A long, exposed helix poses an awkward chemical problem: its nonpolar side chains lie among charged and polar ones, so a binder must cover the greasy patches while accommodating their neighbors. The site here, on a type I restriction modification DNA specificity domain-containing protein from Enterobacterales, mixed leucine, isoleucine and valine with glutamate, lysine and glutamine.

Target sequence: MPTSLKQLGQIASIRSGHTLRGAITPNPEGDVRLLQIKDLDQDWQFDHKALPTVVWEQRIAPPFLEQGEIVVAARGNRNLAVVYRGEVPVVATSQFLIVSLRRQEREIVPEYLCWLLNHPMIQQWFHRSGTNIQLITKSALLDVAIPVPPLETQLQLIELQRVWQKEDELINKLQKNRHQLELGILQKLLKD

Starting minibinder, 64 residues: SEDEDGNYTDESNQELAAEYFKIAYELAKVYAKSAILLVKYIIDNLGEPSEEILELAAEIVAAV

The predicted pose of the binder on its target:
Amino acid sequence: MPTSLKQLGQIASIRSGHTLRGAITPNPEGDVRLLQIKDLDQDWQFDHKALPTVVWEQRIAPPFLEQGEIVVAARGNRNLAVVYRGEVPVVATSQFLIVSLRRQEREIVPEYLCWLLNHPMIQQWFHRSGTNIQLITKSALLDVAIPVPPLETQLQLIELQRVWQKEDELINKLQKNRHQLELGILQKLLKD
Amino acid sequence: SEDEDGNYTDESNQELAAEYFKIAYELAKVYAKSAILLVKYIIDNLGEPSEEILELAAEIVAAV
Repeated sequence: MPTSLKQLGQIASIRSGHTLRGAITPNPEGDVRLLQIKDLDQDWQFDHKALPTVVWEQRIAPPFLEQGEIVVAARGNRNLAVVYRGEVPVVATSQFLIVSLRRQEREIVPEYLCWLLNHPMIQQWFHRSGTNIQLITKSALLDVAIPVPPLETQLQLIELQRVWQKEDELINKLQKNRHQLELGILQKLLKD
Repeated sequence: SEDEDGNYTDESNQELAAEYFKIAYELAKVYAKSAILLVKYIIDNLGEPSEEILELAAEIVAAV
């Protein structure tokens, strides 16, 4: 099985998200959509069109995410990663580290790398303490070991992960539904 | 779900049962897809699947 092992820093560069001055005040007339950690849902999805808009106050052009860049939550209770595939321009705040595959790296799919960065086995490489707040440094992320199998294998693994995630969702829904049905049946018995 | 008063009715119980069957059927379809994908992964990356793996995957797919 011809899998190579590389450090993340060999295949990607990492930058911090944009530092905003002061509290974020949404403005419907704003010209920039912001991504904060709170905008990520449990399934590592966000509706980029529903992100809050703000007025861009800096002379420098907004540092928009590019297609295929991975945002990694550097702060908070979870250090989750999401691939940017949005249809509208988004700026990620400094709550994130942004992982960008080097241009010459054509042998790794961003979604595969994102899946690895989210995996508990890989995330234990980031973890430094037993506190409820986990901080990821750029240098810790650069040092993560990344297995790089053939592209076809990466695509198979991404698709398997997606179906297994759907399985988990359906199992959870089925258990909740069955619990409600059981309560309904018992309530009918008690009323009769 | 419950009705507006927090009580289940015959109609709401039937709706919950219908939802159960819909979810169970969706799950069966996803299991069949997962079985196909996993067998392909084994062939390509782990070597010949065992006879047991092939038989179980085929039965899962056929059940849908």

All structures and binding effects described here were predicted by a model, and none was measured at the bench. Each candidate added one or two swaps to the baseline, the best design up to that point. Swaps always refer to the binder, which began with its first helix and the preceding loop against the site.

## Candidate 1: N7H

N7H replaced a loop asparagine that hydrogen-bonded to target Q187. The result was a predicted gain, and H7 entered the baseline. The histidine only grazed Q187, so the contacts did not explain the improvement.

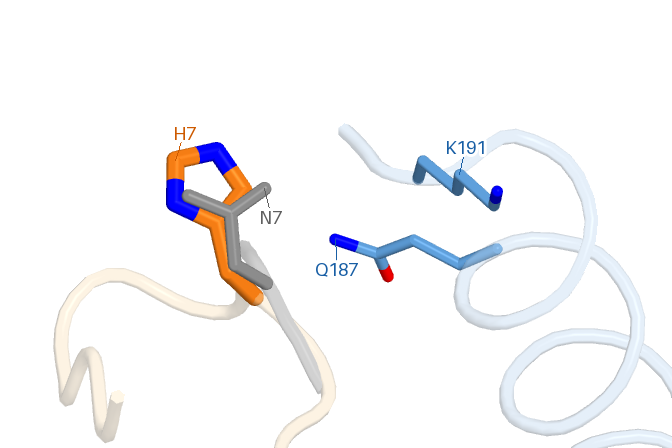
N7H beside target Q187 and K191, with the old side chain gray, the new one orange and target residues blue. The close-ups each come from a single predicted structure, whose polar contacts are dashed; the text counts only contacts that most of the models share.

## Candidate 2: V30F and L37N

Binder V30 had rested against target V163, K166, E167 and L170, and binder L37 against E159, L160 and V163. Swapping both brought a large predicted loss. The model could not place the binder reliably. Phenylalanine may have crowded the interface, or asparagine may have covered the nonpolar patch poorly.

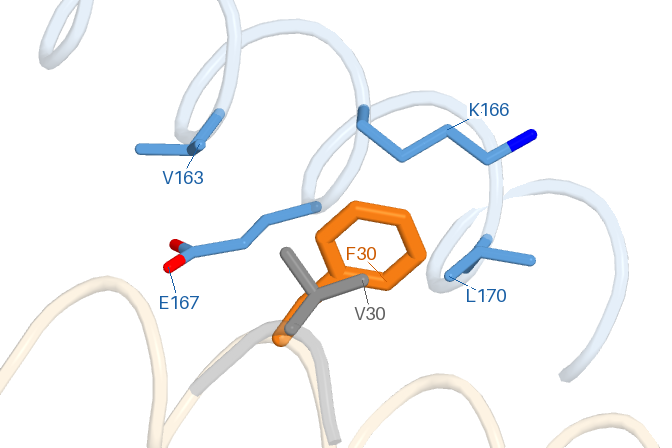
V30F laid onto the earlier design's pose, with target V163, K166, E167 and L170.

## Candidate 3: S34D

S34D changed a helix serine that hydrogen-bonded to target E167. A large predicted loss followed, with no dependable bound structure. Aspartate probably set one negative charge against another.

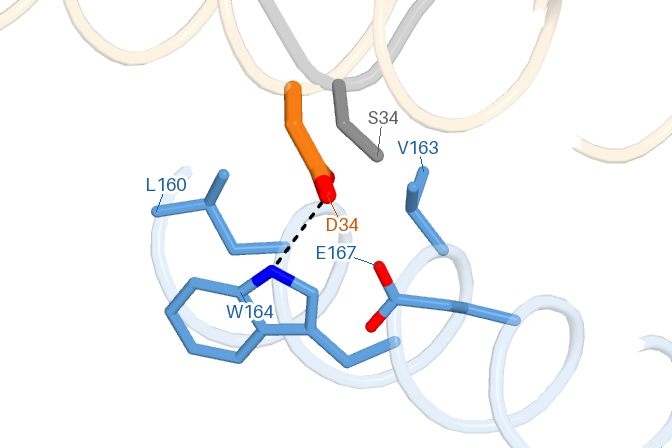
S34D with target L160, V163, W164 and E167.

## Candidate 4: E26R

E26R reversed the charge of a helix residue lying against target L170. The predicted loss was large, and the binder's placement became uncertain. Nearby target K166 and K173 plausibly welcomed glutamate and repelled arginine.

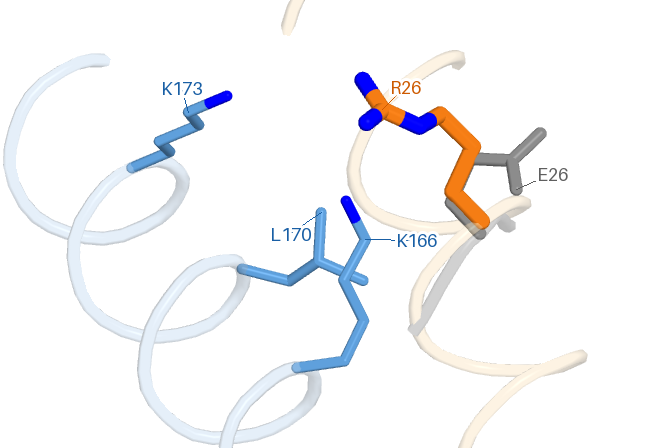
E26R near target K166, L170 and K173.

## Candidate 5: V30I and I43K

V30I enlarged the valine touching target V163, K166, E167 and L170, while I43K altered a helix position without a consistent partner. Together they gave a predicted gain and were carried forward. I30 met K166, E167 and L170, and K43 stayed off the interface. Isoleucine may have filled the space better, though neither swap was tested alone.

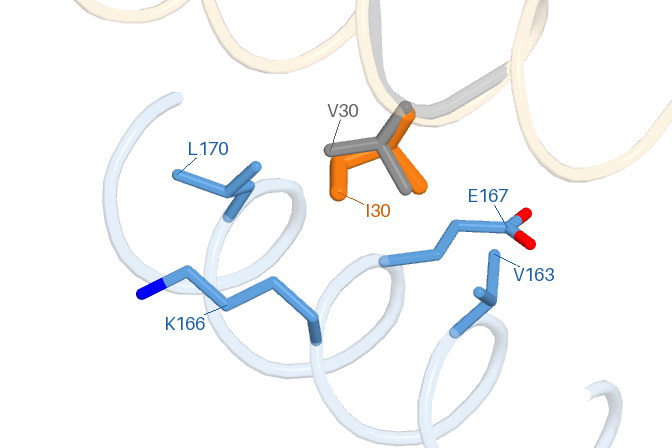
V30I among target V163, K166, E167 and L170.

## Candidate 6: Y41K and D44S

Late in the binder helix, Y41 had covered target Q156, L157 and L160, while D44 hydrogen-bonded to Q156 near the like-charged E152. The two swaps produced a large predicted loss, and no reliable complex emerged. Removing the aromatic cover from the leucines may have outweighed any relief of repulsion.

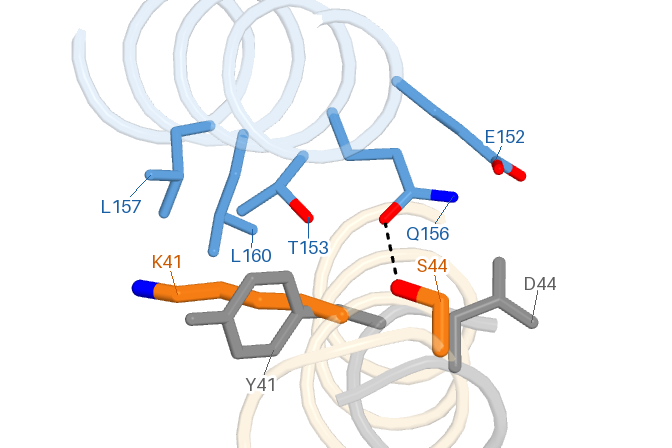
Y41K and D44S with target E152, T153, Q156, L157 and L160.

## Candidate 7: A24S and L27D

Binder A24 had only brushed target L174, whereas L27, in the middle of the helix, nestled against target E167, L170 and I171. This pair suffered a large predicted loss. S24 still brushed L174, but D27 kept only L170, and binder Y20 lost its backbone hydrogen bond to target N177. A carboxylate between nonpolar residues and a glutamate was the likelier cause.

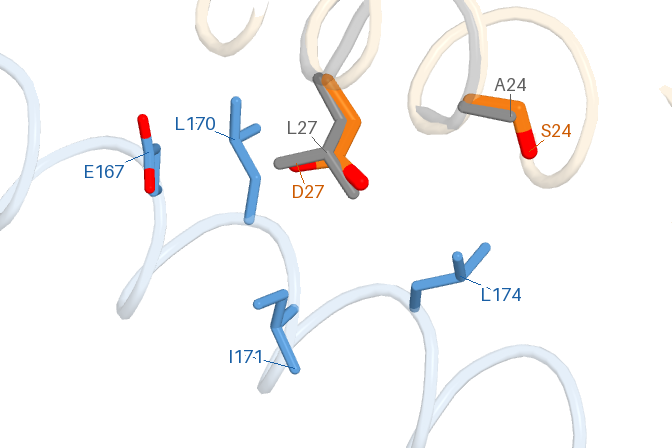
L27D and A24S with target E167, L170, I171 and L174.

## Candidate 8: I23L

I23L moved the branch point of a helix side chain touching target L170, K173, L174 and N177. The model returned a predicted loss. Leucine retained the other partners but let go of L170, suggesting that shape mattered even at equal size.

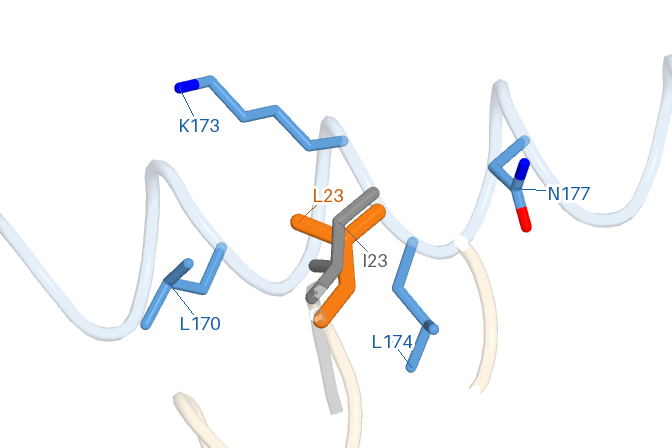
I23L against target L170, K173, L174 and N177.

## Candidate 9: L38Y and N45M

Binder L38 had lightly touched target L160, and N45, farther along the helix, hydrogen-bonded to target T153 and Q156. Replacing them led to a large predicted loss and left the binding geometry unresolved. Methionine could not reproduce the amide's bonds, and tyrosine may have been too bulky; either could have been responsible.

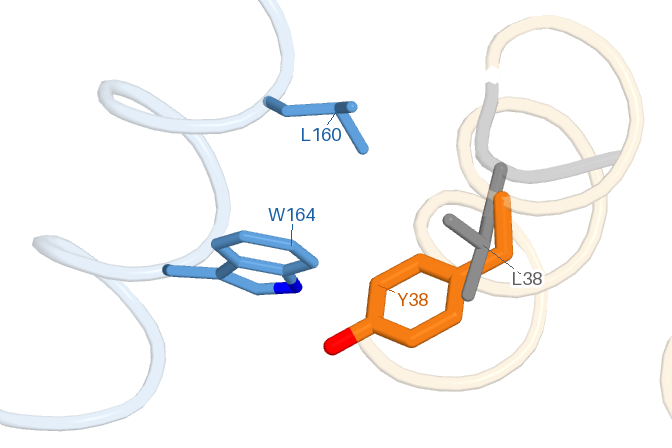
L38Y laid onto the earlier design's pose, with target L160 and W164.

## Candidate 10: N13W and L27M

Early in the binder helix, N13 had hydrogen-bonded to the backbone of target G184, while binder L27 contacted E167, L170 and I171. With both swapped, predicted binding was essentially unchanged, so the baseline stood. W13 skimmed target L181 and I185, and M27 lay on L170 and L174. Binder Y8 and E19 also shed some packing. The swaps may have been tolerated individually or may have offset each other.

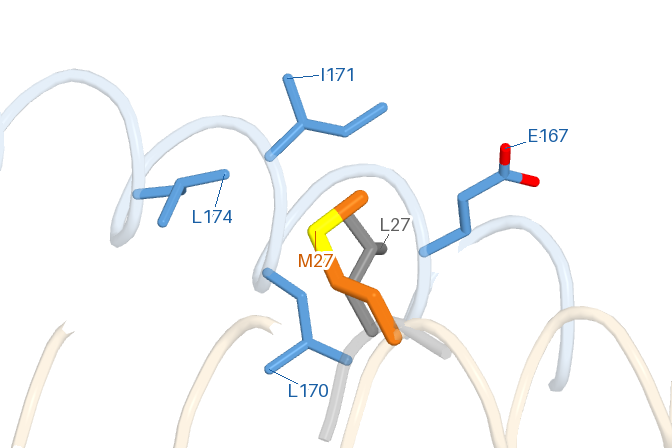
L27M with target E167, L170, I171 and L174.

## Candidate 11: K40H

K40H replaced a helix lysine in marginal contact with target E152 and Q156. The prediction stayed about level, and the swap was not kept. Histidine only just reached Q156, consistent with a peripheral position.

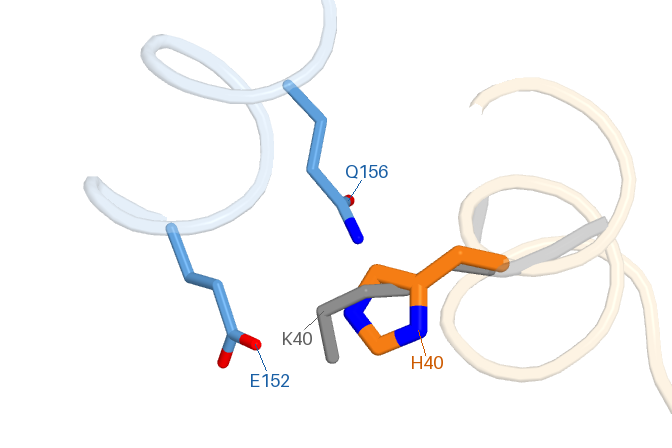
K40H near target E152 and Q156.

## Candidate 12: I23M and L27F

Binder I23 and L27, a helical turn apart, had together covered target E167, L170, I171, K173, L174 and N177. Their replacement caused a large predicted loss, without a trustworthy pose to inspect. Perhaps the longer methionine and bulkier phenylalanine kept the helices from seating closely.

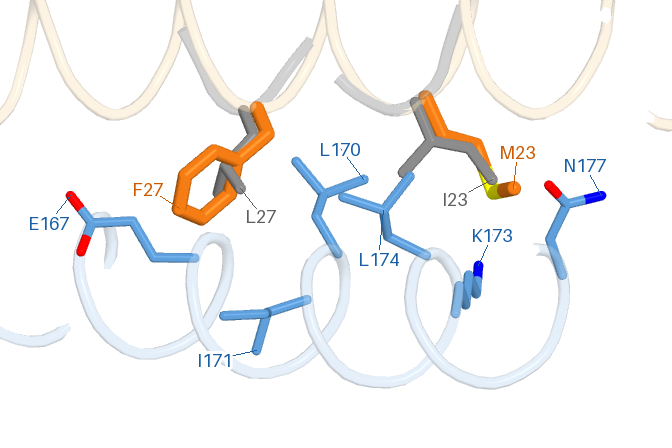
I23M and L27F with target E167, L170, I171, K173, L174 and N177.

## Candidate 13: Y20T and L27R

Binder Y20 had leaned on target L174 and made a backbone hydrogen bond to N177; binder L27 sat against E167, L170 and I171. The outcome was a predicted loss. T20 hydrogen-bonded to N177 and touched target R178, while R27 kept L170 and formed a salt bridge with E167. These polar contacts apparently did not repay the lost packing on I171 and L174.

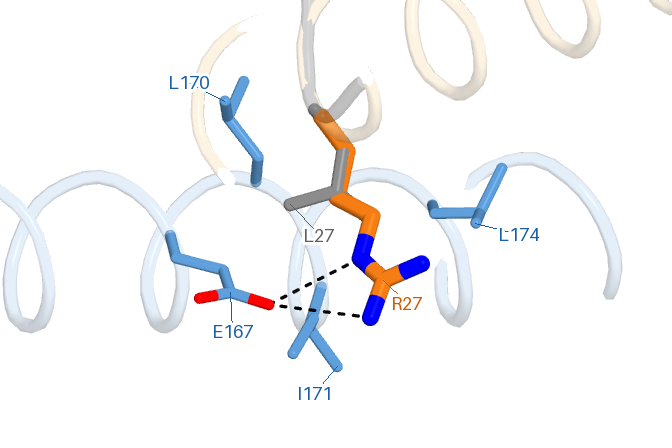
L27R with target E167, L170, I171 and L174.

## Candidate 14: H7N

H7N restored the starting loop residue where histidine now had no stable partner. It registered a predicted gain and joined the baseline. Asparagine again hydrogen-bonded to target Q187. That bond alone could not explain why the opposite swap had also been favored; the intervening changes at positions 30 and 43, or variability in the predictions, may have mattered.

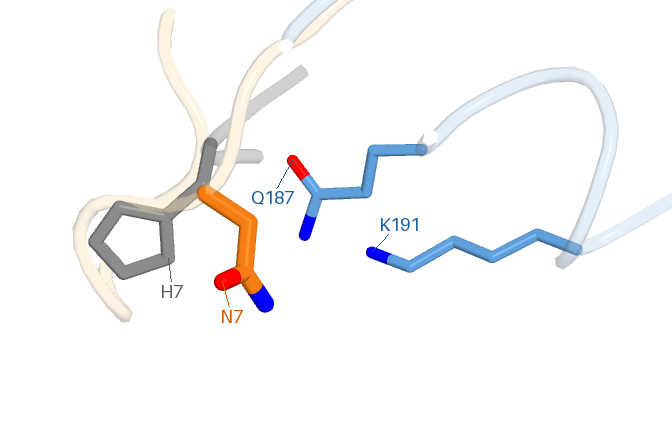
H7N beside target Q187 and K191.

## Candidate 15: N13I and S34L

Both swaps removed hydrogen-bonding groups from the helix: N13 had bonded to the backbone of target G184, and S34, in this baseline, to target W164. A predicted gain made this the new baseline. I13 settled against target G184, I185 and K188, and L34 against V163 and W164. Elsewhere, binder N7 added a hydrogen bond to target K191, Y20 reached target R178, and I30 traded target L170 for V163. Covering nonpolar surface probably outweighed the lost bonds, though each swap's share remained unknown.

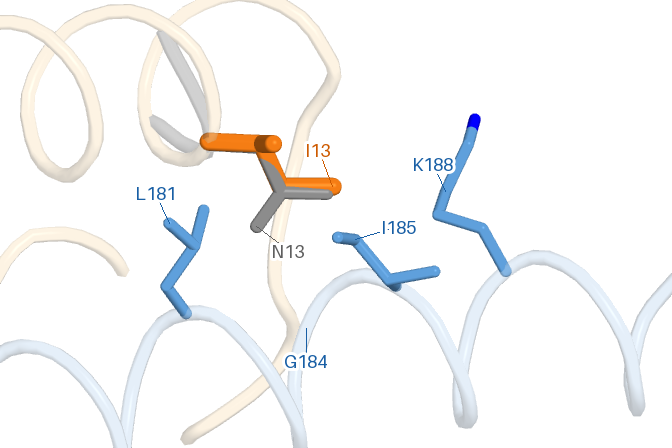
N13I with target L181, G184, I185 and K188.

## Candidate 16: D5N and I30P

D5N altered a loop residue with no lasting target contact, and I30P replaced the isoleucine on target V163, K166 and E167. The candidate showed a large predicted loss. N5 remained unengaged, and P30 touched only target L170. Proline lacks a backbone amide hydrogen and likely disturbed the helix.

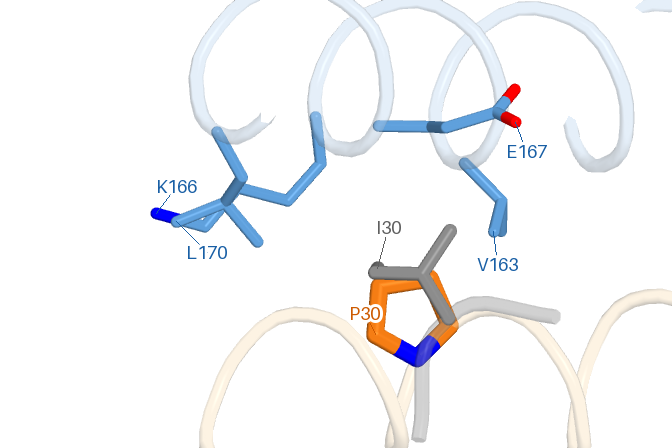
I30P among target V163, K166, E167 and L170.

## Candidate 17: I23K

I23K put a charge where isoleucine had met target L170, K173 and L174. This single swap incurred a large predicted loss. Lysine kept those neighbors and hydrogen-bonded to target N177, but the distant binder loop lost bonds from N7 to target K191 and from Y8 to target Q180 and Q187. A positive charge beside K173 and the leucines may have shifted the binder.

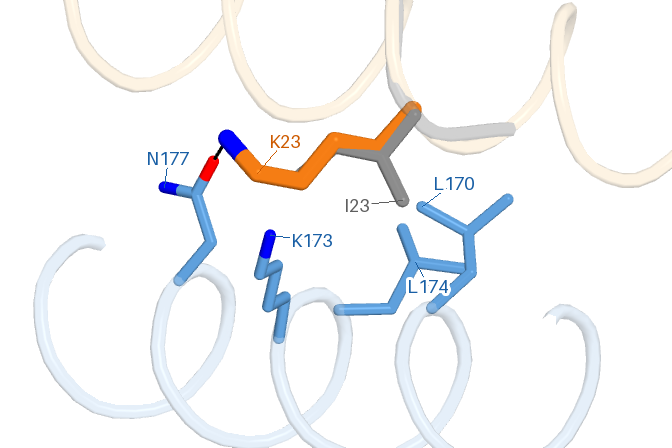
I23K against target L170, K173, L174 and N177.

## Candidate 18: E26N and I30M

Binder E26 had touched target L170, and binder I30 had contacted V163, K166 and E167. Changing both ended in a large predicted loss. N26 held on to L170, while M30 kept V163 and K166 but lost E167. Removing a negative charge near the target's lysines, or giving up compact branching, could account for it.

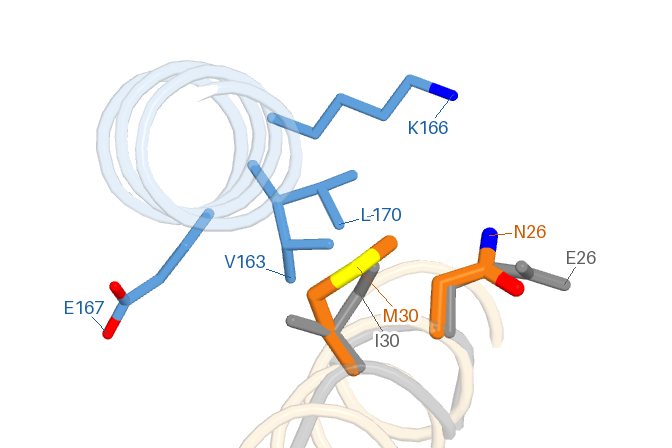
I30M and E26N with target V163, K166, E167 and L170.

## What the predictions favored

Candidate 15 was the best overall, carrying N13I, V30I, S34L and I43K. It showed a large predicted gain over the start, with a confidently modelled interface.

Final sequence: SEDEDGNYTDESIQELAAEYFKIAYELAKIYAKLAILLVKYIKDNLGEPSEEILELAAEIVAAV

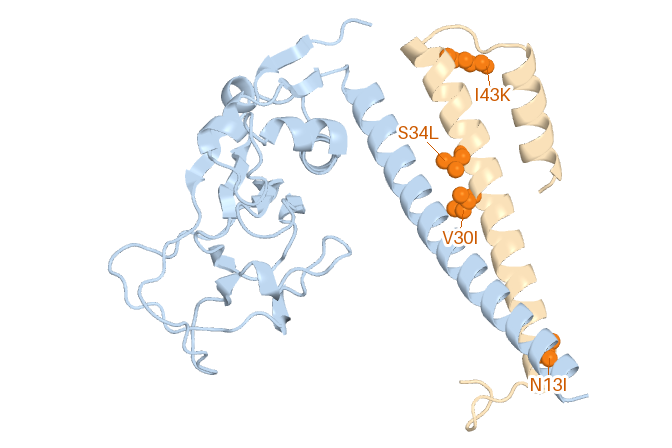
The final complex, with the target pale blue, the binder pale orange and side chains that differ from the start as orange spheres.

The predictions favored a helix with a stripe of branched nonpolar side chains: I13 by target I185, L16 on target L181, I23 and L27 around target L170, and I30, L34 and L37 along the target stretch from E159 to E167. Aromatic Y20 and Y41 covered further target leucines. The clearest evidence on shape came at position 23, where isoleucine outperformed leucine; most other preferences rested on paired swaps or modelled contacts.

Polar contacts held both ends. Binder N7, Y8 and D10 engaged target Q180, Q187, K188 and K191, while binder D44 and N45 bonded to target Q156, and N45 also to T153. Between them, binder position 26 favored glutamate over arginine.

The predictions argued against lysine at 23, aspartate at 34 and, less directly, charges at 27 or 41, proline within the helix, and aromatic bulk at 27, 30 or 38. They favored close-fitting nonpolar coverage, even over variants that offered a new hydrogen bond or salt bridge.